# Designing a minibinder for a bacterial lipocalin-like protein

The target is a lipocalin-like domain-containing protein from bacteria.

Target sequence: MTHKLFILFCLFTLACTTTPEERPAIEGTWSLDAFSWSGPDTVIVVEPAQPGIFIFDEAGYSIQWSPIREPRTPFGNLSQPTDEEIIAGFRSVIFNAGNVSYTDSTLNTTARIAKVPGFEGGQQFYEYSISDEDVLTLSMVDETYPNGDKPDWAGKWVTTYTLKRLE

Starting binder sequence: GLRELAELIMKLFADQAPLNVYVPDSKVDRLQELLRELVAEQGVDADVNIYEKDGTRWVKIRHKDAPN

Modelled complex:
């Protein structure tokens, strides 16, 4: 063993210490472009999607999107909607936010607040990849209710989101 | 089955989003037929067409006045 080999190794480590601080690629703000539902031999695609924002950070996550094709119908009076308008408004948006953990290819959430009353404490399980062009493909592959039960679609349908980085 | 899929598609379509539906090629023509029957039965003002690109066929359902 020679001191020359040790010196060369130390130079490589010095170069590494000048590398900018790494942030996990999944962290940041993502804009929804499209989504799909996939079954065994069927894919149903919505493209373009209505605007949606997905945010992932070490401190938590926030997901807001709309499953409908057209812009949401405004309330006639924003502060005094009719019952019919409230029901339509509720059905036109999906959201949840809370705690998140992730690896290089998986992402798991625990909701602290959600659209559906009673889903708080529920978990959603995702697989993801990010392209060289900062396109996020995020697939919800499983979900558990707070009591540990699963929805009827679990194991049968996968929802996949296609998103582009905003920040 | 395929009829159940067509009925699911009509429920999803009720939110007025255009839907692109990819199924095995052998089912494409029958799916279009079933969706057109349901559109007529339900009185929905929609088109159900088969599209093809790069050797792949799929069924699209959209409202007749939709931009795409």
């Amino acid at each position: 063993m020679t001191h020359k080999l040790f010196i060369l190794f130390c130079l490589f480590t010095l170069a590494c210490t000048t590398t900018p601080e790494e942030r996990p690629a999944i962290e940041g703000t993502w804009s929804l472009d499209a989504f799909s539902w996939s079954g065994p031999d069927t894919v149903i695609v919505v493209e373009p999607a209505q605007p949606g924002i997905f945010i992932f950070d070490e401190a938590g996550y926030s997901i807001q999107w709309s499953p409908i094709r057209e812009p949401r119908t405004p309330f006639g009076n924003l502060s005094q909607p009719t019952d019919e308008e409230i029901i339509a408004g509720f059905r036109s948006v999906i959201f949840n936010a809370g705690n998140v953990s992730y690896t290089d290819s998986t992402l798991n959430t625990t909701a602290r607040i959600a659209k559906v009353p009673g889903f708080e404490g529920g978990q959603q399980f995702y697989e993801y990849s990010i392209s060289d062009e900062d396109v996020l493909t995020l697939s919800m592959v499983d979900e558990t209710y707070p009591n540990g039960d699963k929805p009827d679609w679990a194991g049968k349908w996968v929802t996949t989101y296609t998103l582009k980085r905003l920040e | 089955g395929l009829r159940e899929l067509a009925e699911l598609i009509m429920k999803l379509f009720a939110d007025q989003a255009p839907l692109n539906v990819y199924v095995p090629d052998s089912k494409v023509d029958r799916l279009q037929e079933l969706l057109r029957e349901l559109v007529a039965e339900q009185g929905v003002d929609a088109d159900v067409n088969i599209y093809e690109k790069d050797g792949t066929r799929w069924v699209k359902i959209r409202h007749k006045d939709a931009p795409n």

All structures and binding effects here are computed predictions, not measurements.

## The binder's first strand and helix

If the binder had isoleucine 9 swapped to glutamate, asparagine 20 to alanine, valine 21 to isoleucine and tyrosine 22 to histidine, would the modelled complex be more or less stable? Ile9 grazes the target's Ile44, and Val21 rests on it. Asn20 and Tyr22 form backbone hydrogen bonds with the target's Val45 and Val43, respectively, and Tyr22's ring lies against both.

Much less stable, with no reliable placement for the mutant. A charge beside a greasy patch or a smaller ring could be responsible.

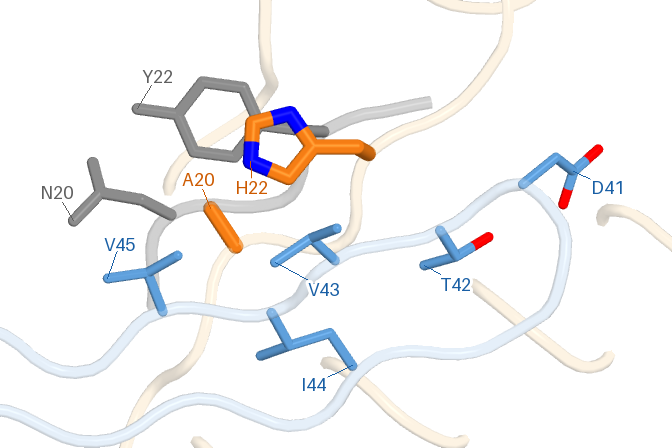
Tyrosine 22 to histidine and asparagine 20 to alanine, overlaid on the baseline's pose near target residues Asp41 to Val45, with old side chains gray, new ones orange and target residues blue. Dashes in these pictures mark polar contacts in a single prediction; the text follows the consensus of the predictions, so the two can differ.

Could tyrosine 22 to leucine, with proline 24 to isoleucine, weaken the interaction? Tyr22 covers the target's Val43 and Val45, while Pro24 leans on its Asp41.

Yes, it likely weakens it greatly, and no convincing complex emerges. Leucine lacks a broad, flat face, and losing proline may loosen the loop after the strand.

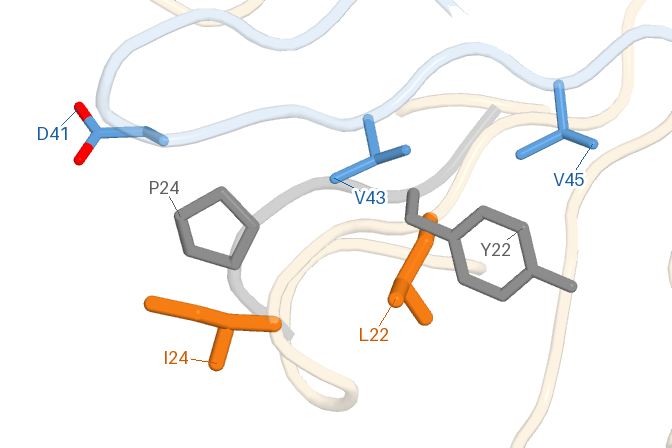
Tyrosine 22 to leucine and proline 24 to isoleucine, with the target's Asp41, Val43 and Val45.

Is valine 21 to tyrosine, with tyrosine 22 to asparagine, expected to increase affinity? Val21 meets the target's Ile44, and Tyr22 its Val43 and Val45.

No; a large decrease is expected, and the mutant's position is uncertain. Tyrosine may crowd Ile44, while the small, polar asparagine offers the valines little cover.

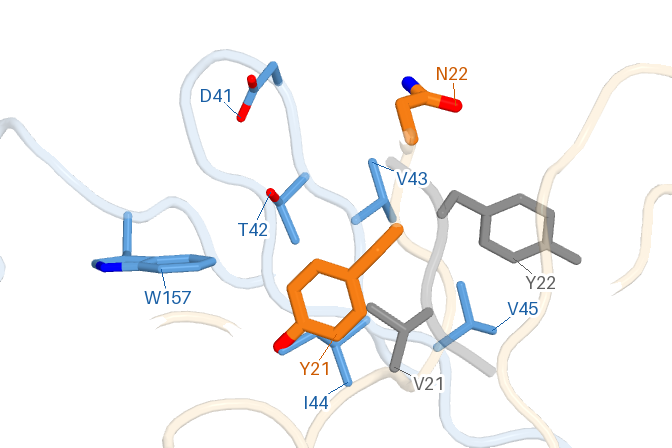
Valine 21 to tyrosine and tyrosine 22 to asparagine, overlaid on the baseline's pose near the target's Val43, Ile44 and Val45.

Assume leucine 12 to aspartate and proline 24 to serine are introduced. Leu12 sits against the target's Trp37, and Pro24 against its Asp41. Is binding predicted to drop?

Yes, it is predicted to drop steeply, leaving no dependable pose. Burying a charge against tryptophan is probably costly, though the proline swap may contribute.

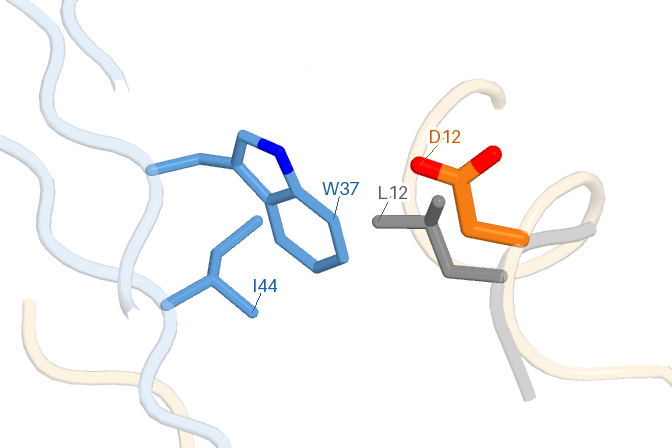
Leucine 12 to aspartate, with the target's Trp37 and Ile44.

Can I order isoleucine 9 to phenylalanine, with proline 67 to valine, without worrying about losing binding? Ile9 only brushes the target's Ile44, and the binder's Pro67 has no lasting target contact.

No, predicted binding falls sharply, and the mutant cannot be placed with confidence. Such sparse contacts do not explain it, although a bulky ring might disturb the helix's packing.

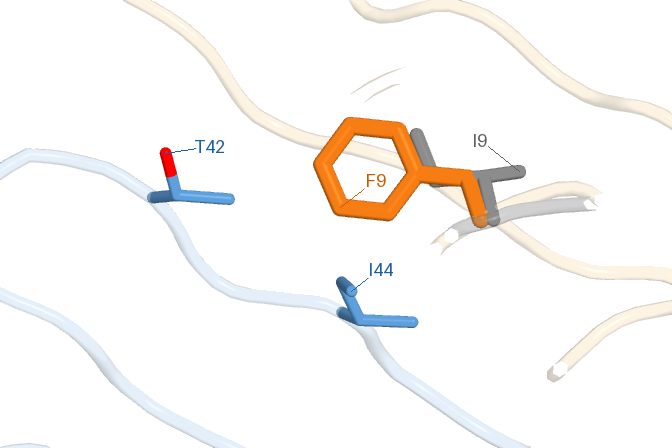
Isoleucine 9 to phenylalanine, overlaid on the baseline's pose near the target's Thr42 and Ile44.

If tyrosine 22 to tryptophan and proline 67 to tryptophan went into the binder, would the complex be more or less stable? Tyr22 lies over the target's Val43 and Val45, while the binder's Pro67 stays clear.

About equally stable in the prediction, so the starting design remains the baseline. Trp22 keeps the backbone bond to the target's Val43 and spreads over Asp41, Thr42 and Val43, while Trp67 makes no lasting contact. The binder's Trp58 now meets the target's Val45, but its Val23 leaves Thr42. One large ring seems able to stand in for another.

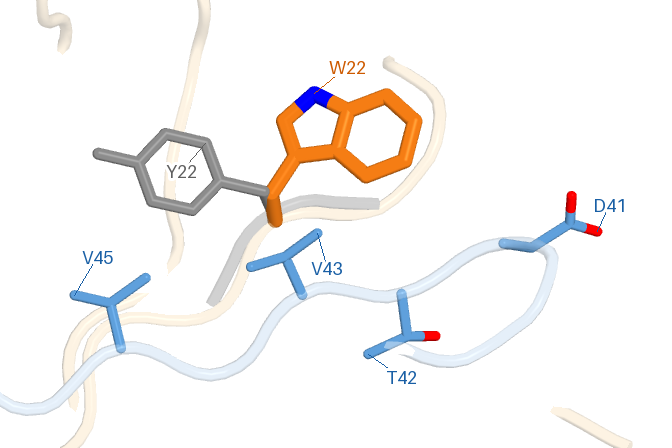
Tyrosine 22 to tryptophan, with the target's Asp41, Thr42, Val43 and Val45.

## The strand and the loop beside the target's Arg69

Could proline 18 to alanine, with asparagine 20 to serine, weaken the interaction? Pro18 skims the target's Val45 and Arg69, and Asn20 bonds to Val45 backbone to backbone.

Unlikely; it is predicted to strengthen it, and this mutant becomes the baseline. Ser20 keeps the backbone bond, Ala18 lightly touches the target's Val45 and Val46, and the binder's Gln16 settles onto Val46. Together, the swaps may let the strand and preceding loop fit more closely.

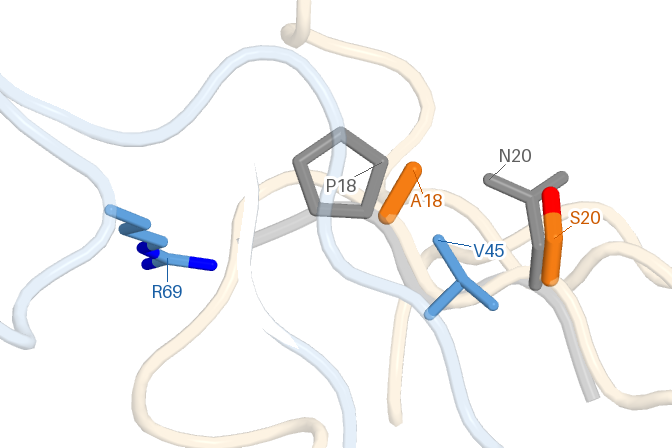
Proline 18 to alanine and asparagine 20 to serine, with the target's Val45 and Arg69.

Is leucine 12 to methionine, with alanine 14 to glycine, expected to increase affinity? Leu12 contacts the target's Trp37, while Ala14 just reaches its Arg69.

No; a large decrease is expected, with no trustworthy pose. Methionine is more flexible than leucine and glycine tends to destabilize helices, so either could unsettle this surface.

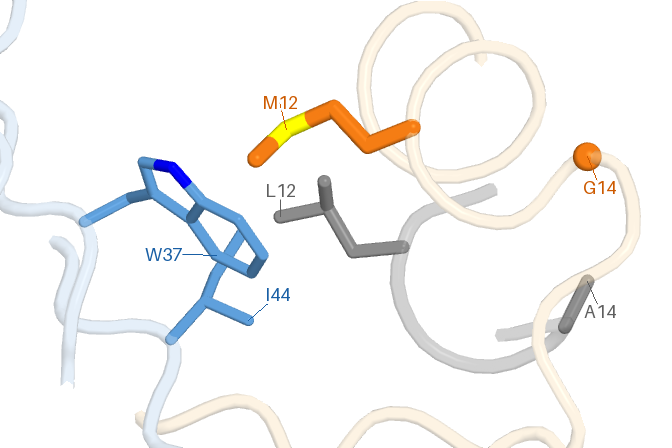
Leucine 12 to methionine and alanine 14 to glycine, with the target's Trp37 and Ile44.

Assume leucine 19 to phenylalanine and proline 24 to isoleucine are introduced. Leu19 nestles against the target's Ile44, and Pro24 against its Asp41. Is binding predicted to drop?

Yes, a severe drop is predicted, and the docking becomes unreliable. The ring may be too large for the space, but this proline swap also appeared in an earlier losing mutant.

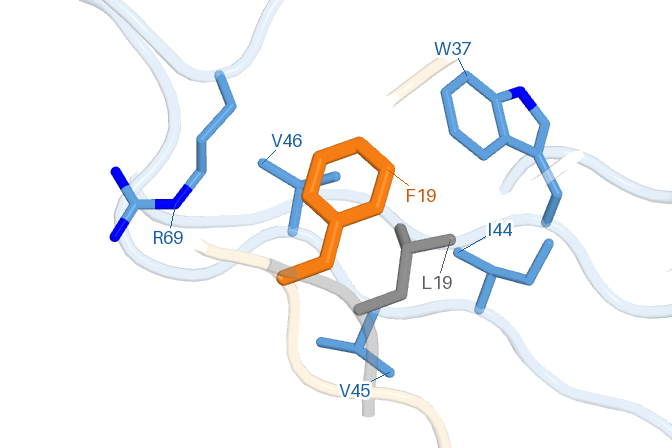
Leucine 19 to phenylalanine, with the target's Trp37, Ile44, Val45 and Val46.

Can I order alanine 17 to asparagine, with histidine 63 to arginine, without worrying about losing binding? Both old residues touch the target's Arg69, and His63 also hydrogen-bonds to it.

Yes, predicted binding improves, and both swaps join the baseline. Asn17 hydrogen-bonds to the backbone of Arg69. The binder's Trp58 gains the target's Val45, while its Tyr22 leaves Val45 and its Val23 leaves Thr42. Arg63 still lies against Arg69 despite their like charges, so the asparagine's bond is the more plausible benefit, though neither swap is tested alone.

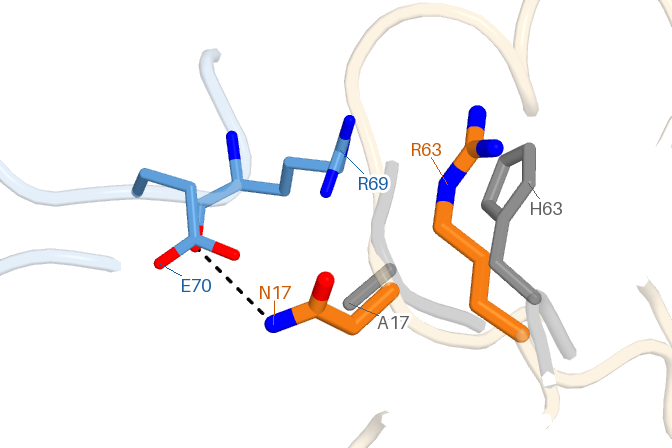
Alanine 17 to asparagine and histidine 63 to arginine, with the target's Arg69 and Glu70.

If leucine 5 to arginine, aspartate 15 to serine, leucine 19 to phenylalanine and arginine 63 to glutamine went in together, would the complex be more or less stable? Leu5 touches the target's Thr42 and Leu19 its Ile44. Asp15 shares a backbone bond with the target's Arg69, which Arg63 lies against.

Far less stable, by prediction, with no credible pose. Phe19 appears in a second large loss, which suggests crowding without proving it.

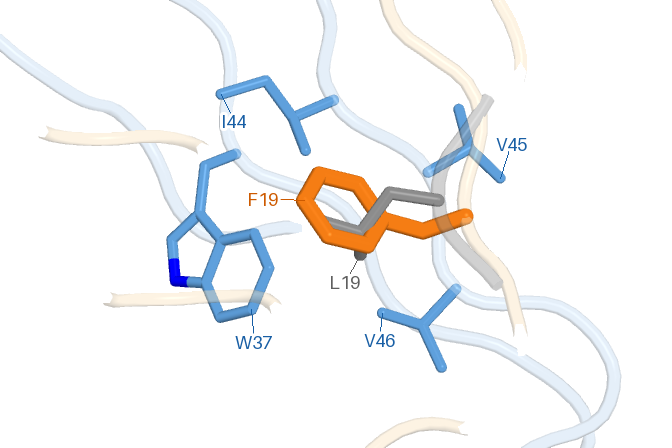
Leucine 19 to phenylalanine, overlaid on the baseline's pose near the target's Trp37, Ile44 and Val46.

Could glutamine 16 to tryptophan, with serine 20 to aspartate, weaken the interaction? Gln16 touches the target's Val46 and hydrogen-bonds to the backbone of its Pro67, while Ser20 pairs with its Val45.

Yes, it likely weakens it. Trp16 reaches the target's Phe35, Trp37, Val46, Pro67 and Ile68 but gives up the hydrogen bond, and Asp20 keeps the backbone pairing. The wider contact may not repay the lost bond, or aspartate may suit the strand poorly.

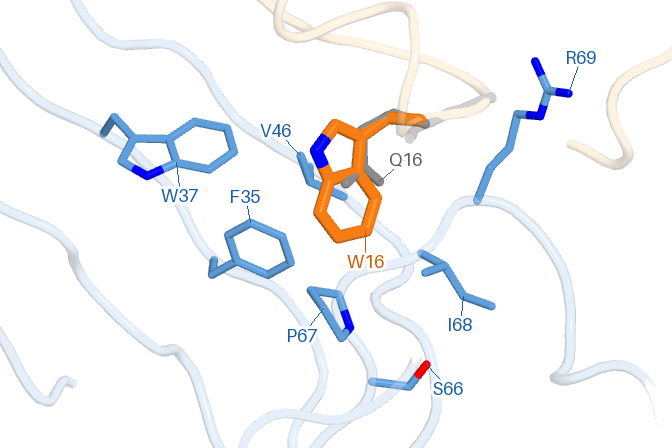
Glutamine 16 to tryptophan, with the target's Phe35, Trp37, Val46, Pro67 and Ile68.

## The helix face and the far end of the strand

Is leucine 5 to arginine, with alanine 14 to lysine, expected to increase affinity? Leu5 rests on the target's Thr42, and Ala14 grazes its Arg69.

No; little change is expected, and the baseline stays. Arg5 forms a salt bridge with the target's Asp41 and hydrogen-bonds to Thr42, while Lys14 remains peripheral. The binder's Asn17 adds a bond to Arg69, and its Val23 returns to Thr42. The new polar contacts may only repay the cost of shedding water.

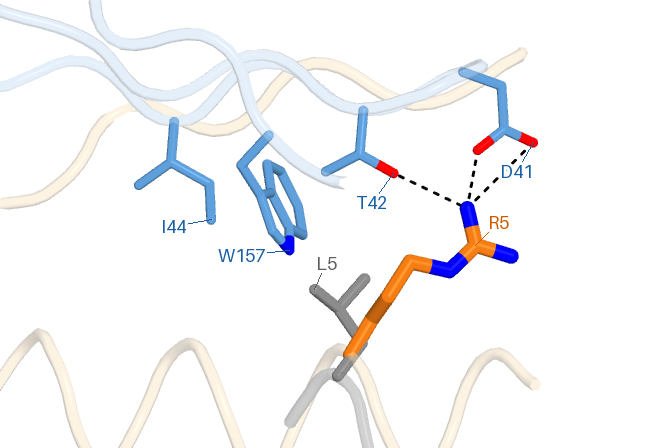
Leucine 5 to arginine, with the target's Asp41 and Thr42.

Assume leucine 5 to alanine, leucine 8 to tyrosine, alanine 14 to leucine and proline 24 to aspartate are introduced. The old residues touch the target's Thr42, Trp157, Arg69 (faintly) and Asp41, respectively. Is binding predicted to drop?

Yes, it is predicted to drop heavily. Ala5 and Tyr8 meet the target's Trp157, with Tyr8 also reaching Trp153. Leu14 loses contact, and Asp24 only skims the like-charged Asp41. The binder's Asp15 trades its backbone bond with Arg69 for a salt bridge to the target's Arg91, its Leu12 leaves Ile44, and its Gln16 moves from Val46 to Ile68. The helix seems to have shifted out of its seat.

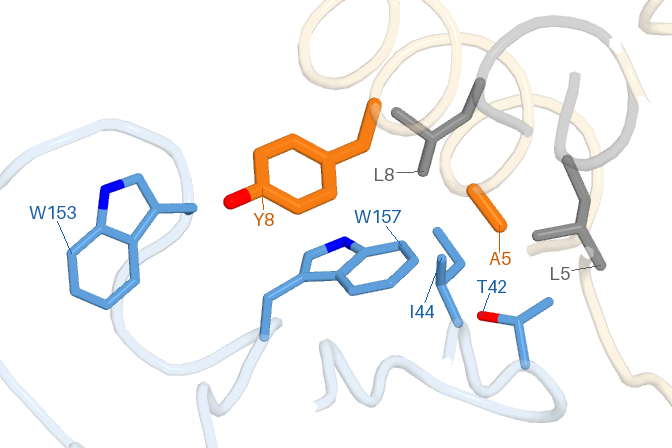
Leucine 5 to alanine and leucine 8 to tyrosine, with the target's Thr42, Trp153 and Trp157.

Can I order leucine 12 to phenylalanine, alanine 14 to leucine, valine 23 to leucine and arginine 63 to lysine without worrying about losing binding? Leu12 bridges the target's Trp37 and Ile44, and Val23 brushes its Asp41 and Thr42. Ala14 grazes the target's Arg69, and Arg63 lies against it.

No, binding likely drops a great deal. Phe12 keeps Ile44 but loses Trp37, Leu23 stays marginal, and Leu14 and Lys63 make no lasting contact. The binder's Asp15 and Asn17 lose their bonds to Arg69's backbone, although its Gln16 gains one. A poor fit at position 12 may displace the loop that follows.

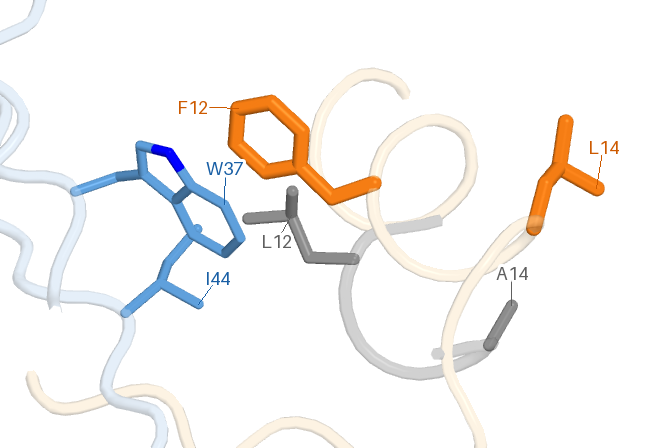
Leucine 12 to phenylalanine and alanine 14 to leucine, with the target's Trp37 and Ile44.

If phenylalanine 13 to leucine, tyrosine 22 to tryptophan, serine 26 to glutamate and glutamate 52 to isoleucine went in, would the complex be more or less stable? Only Tyr22 steadily contacts the target, touching Asp41 and pairing with Val43's backbone.

More stable in the prediction, making this the baseline. Trp22 keeps the pairing and covers Asp41, Thr42 and Val43, while the other new residues stay off the target. The binder's Asn17 gains a hydrogen bond and its Asp65 a salt bridge to the target's Arg69, while its Lys27 loses the bridge to Asp41. Trp22 brought no gain in an earlier mutant, so the remote swaps may help, perhaps by adjusting the binder's fold.

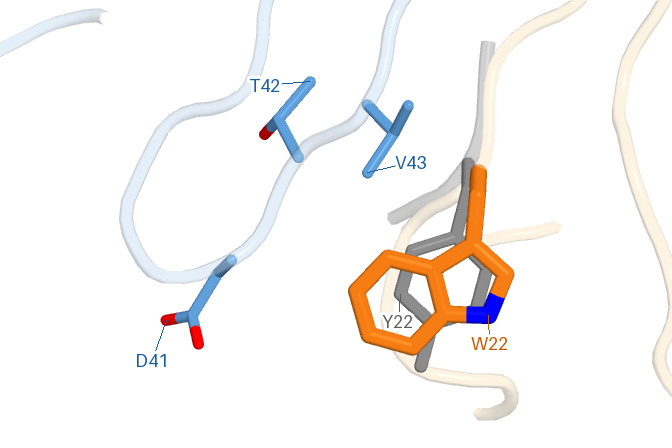
Tyrosine 22 to tryptophan, with the target's Asp41, Thr42 and Val43.

## What this target wants

The best design carries Leu13, Asn17, Ala18, Ser20, Trp22, Glu26, Ile52 and Arg63. It is predicted to bind far better than the start, with a confidently modelled interface.

Final binder sequence: GLRELAELIMKLLADQNALSVWVPDEKVDRLQELLRELVAEQGVDADVNIYIKDGTRWVKIRRKDAPN

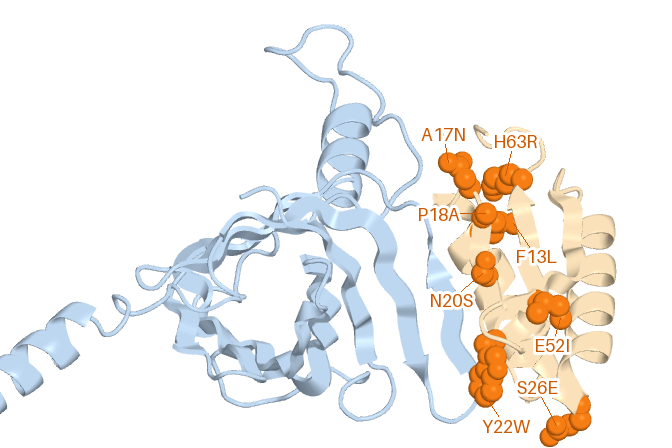
The final complex, with the target pale blue, the binder pale orange and side chains that differ from the start as orange spheres.

The predictions favor a binder strand paired with the target's Val43 and Val45, with serine at 20, a large aromatic at 22 and proline at 24. They favor medium-sized aliphatic side chains on the hydrophobic patch: the binder's Leu12, Leu19 and Val21 around the target's Ile44, with Leu12 also on Trp37 and Leu8 on Trp157. Position 5 accepts leucine or arginine.

Along the target's Pro67 to Arg69 loop, the predictions favor polar partners: the binder's Asp15, Gln16 and Asn17 for hydrogen bonds and Asp65 for a salt bridge.

They disfavor mutants that replace the binder's Ile9, Leu12 or Pro24, enlarge positions 16, 19 or 21, or shrink the side chain at 22. Because swaps always came in groups, these warnings apply most firmly to the combinations tried.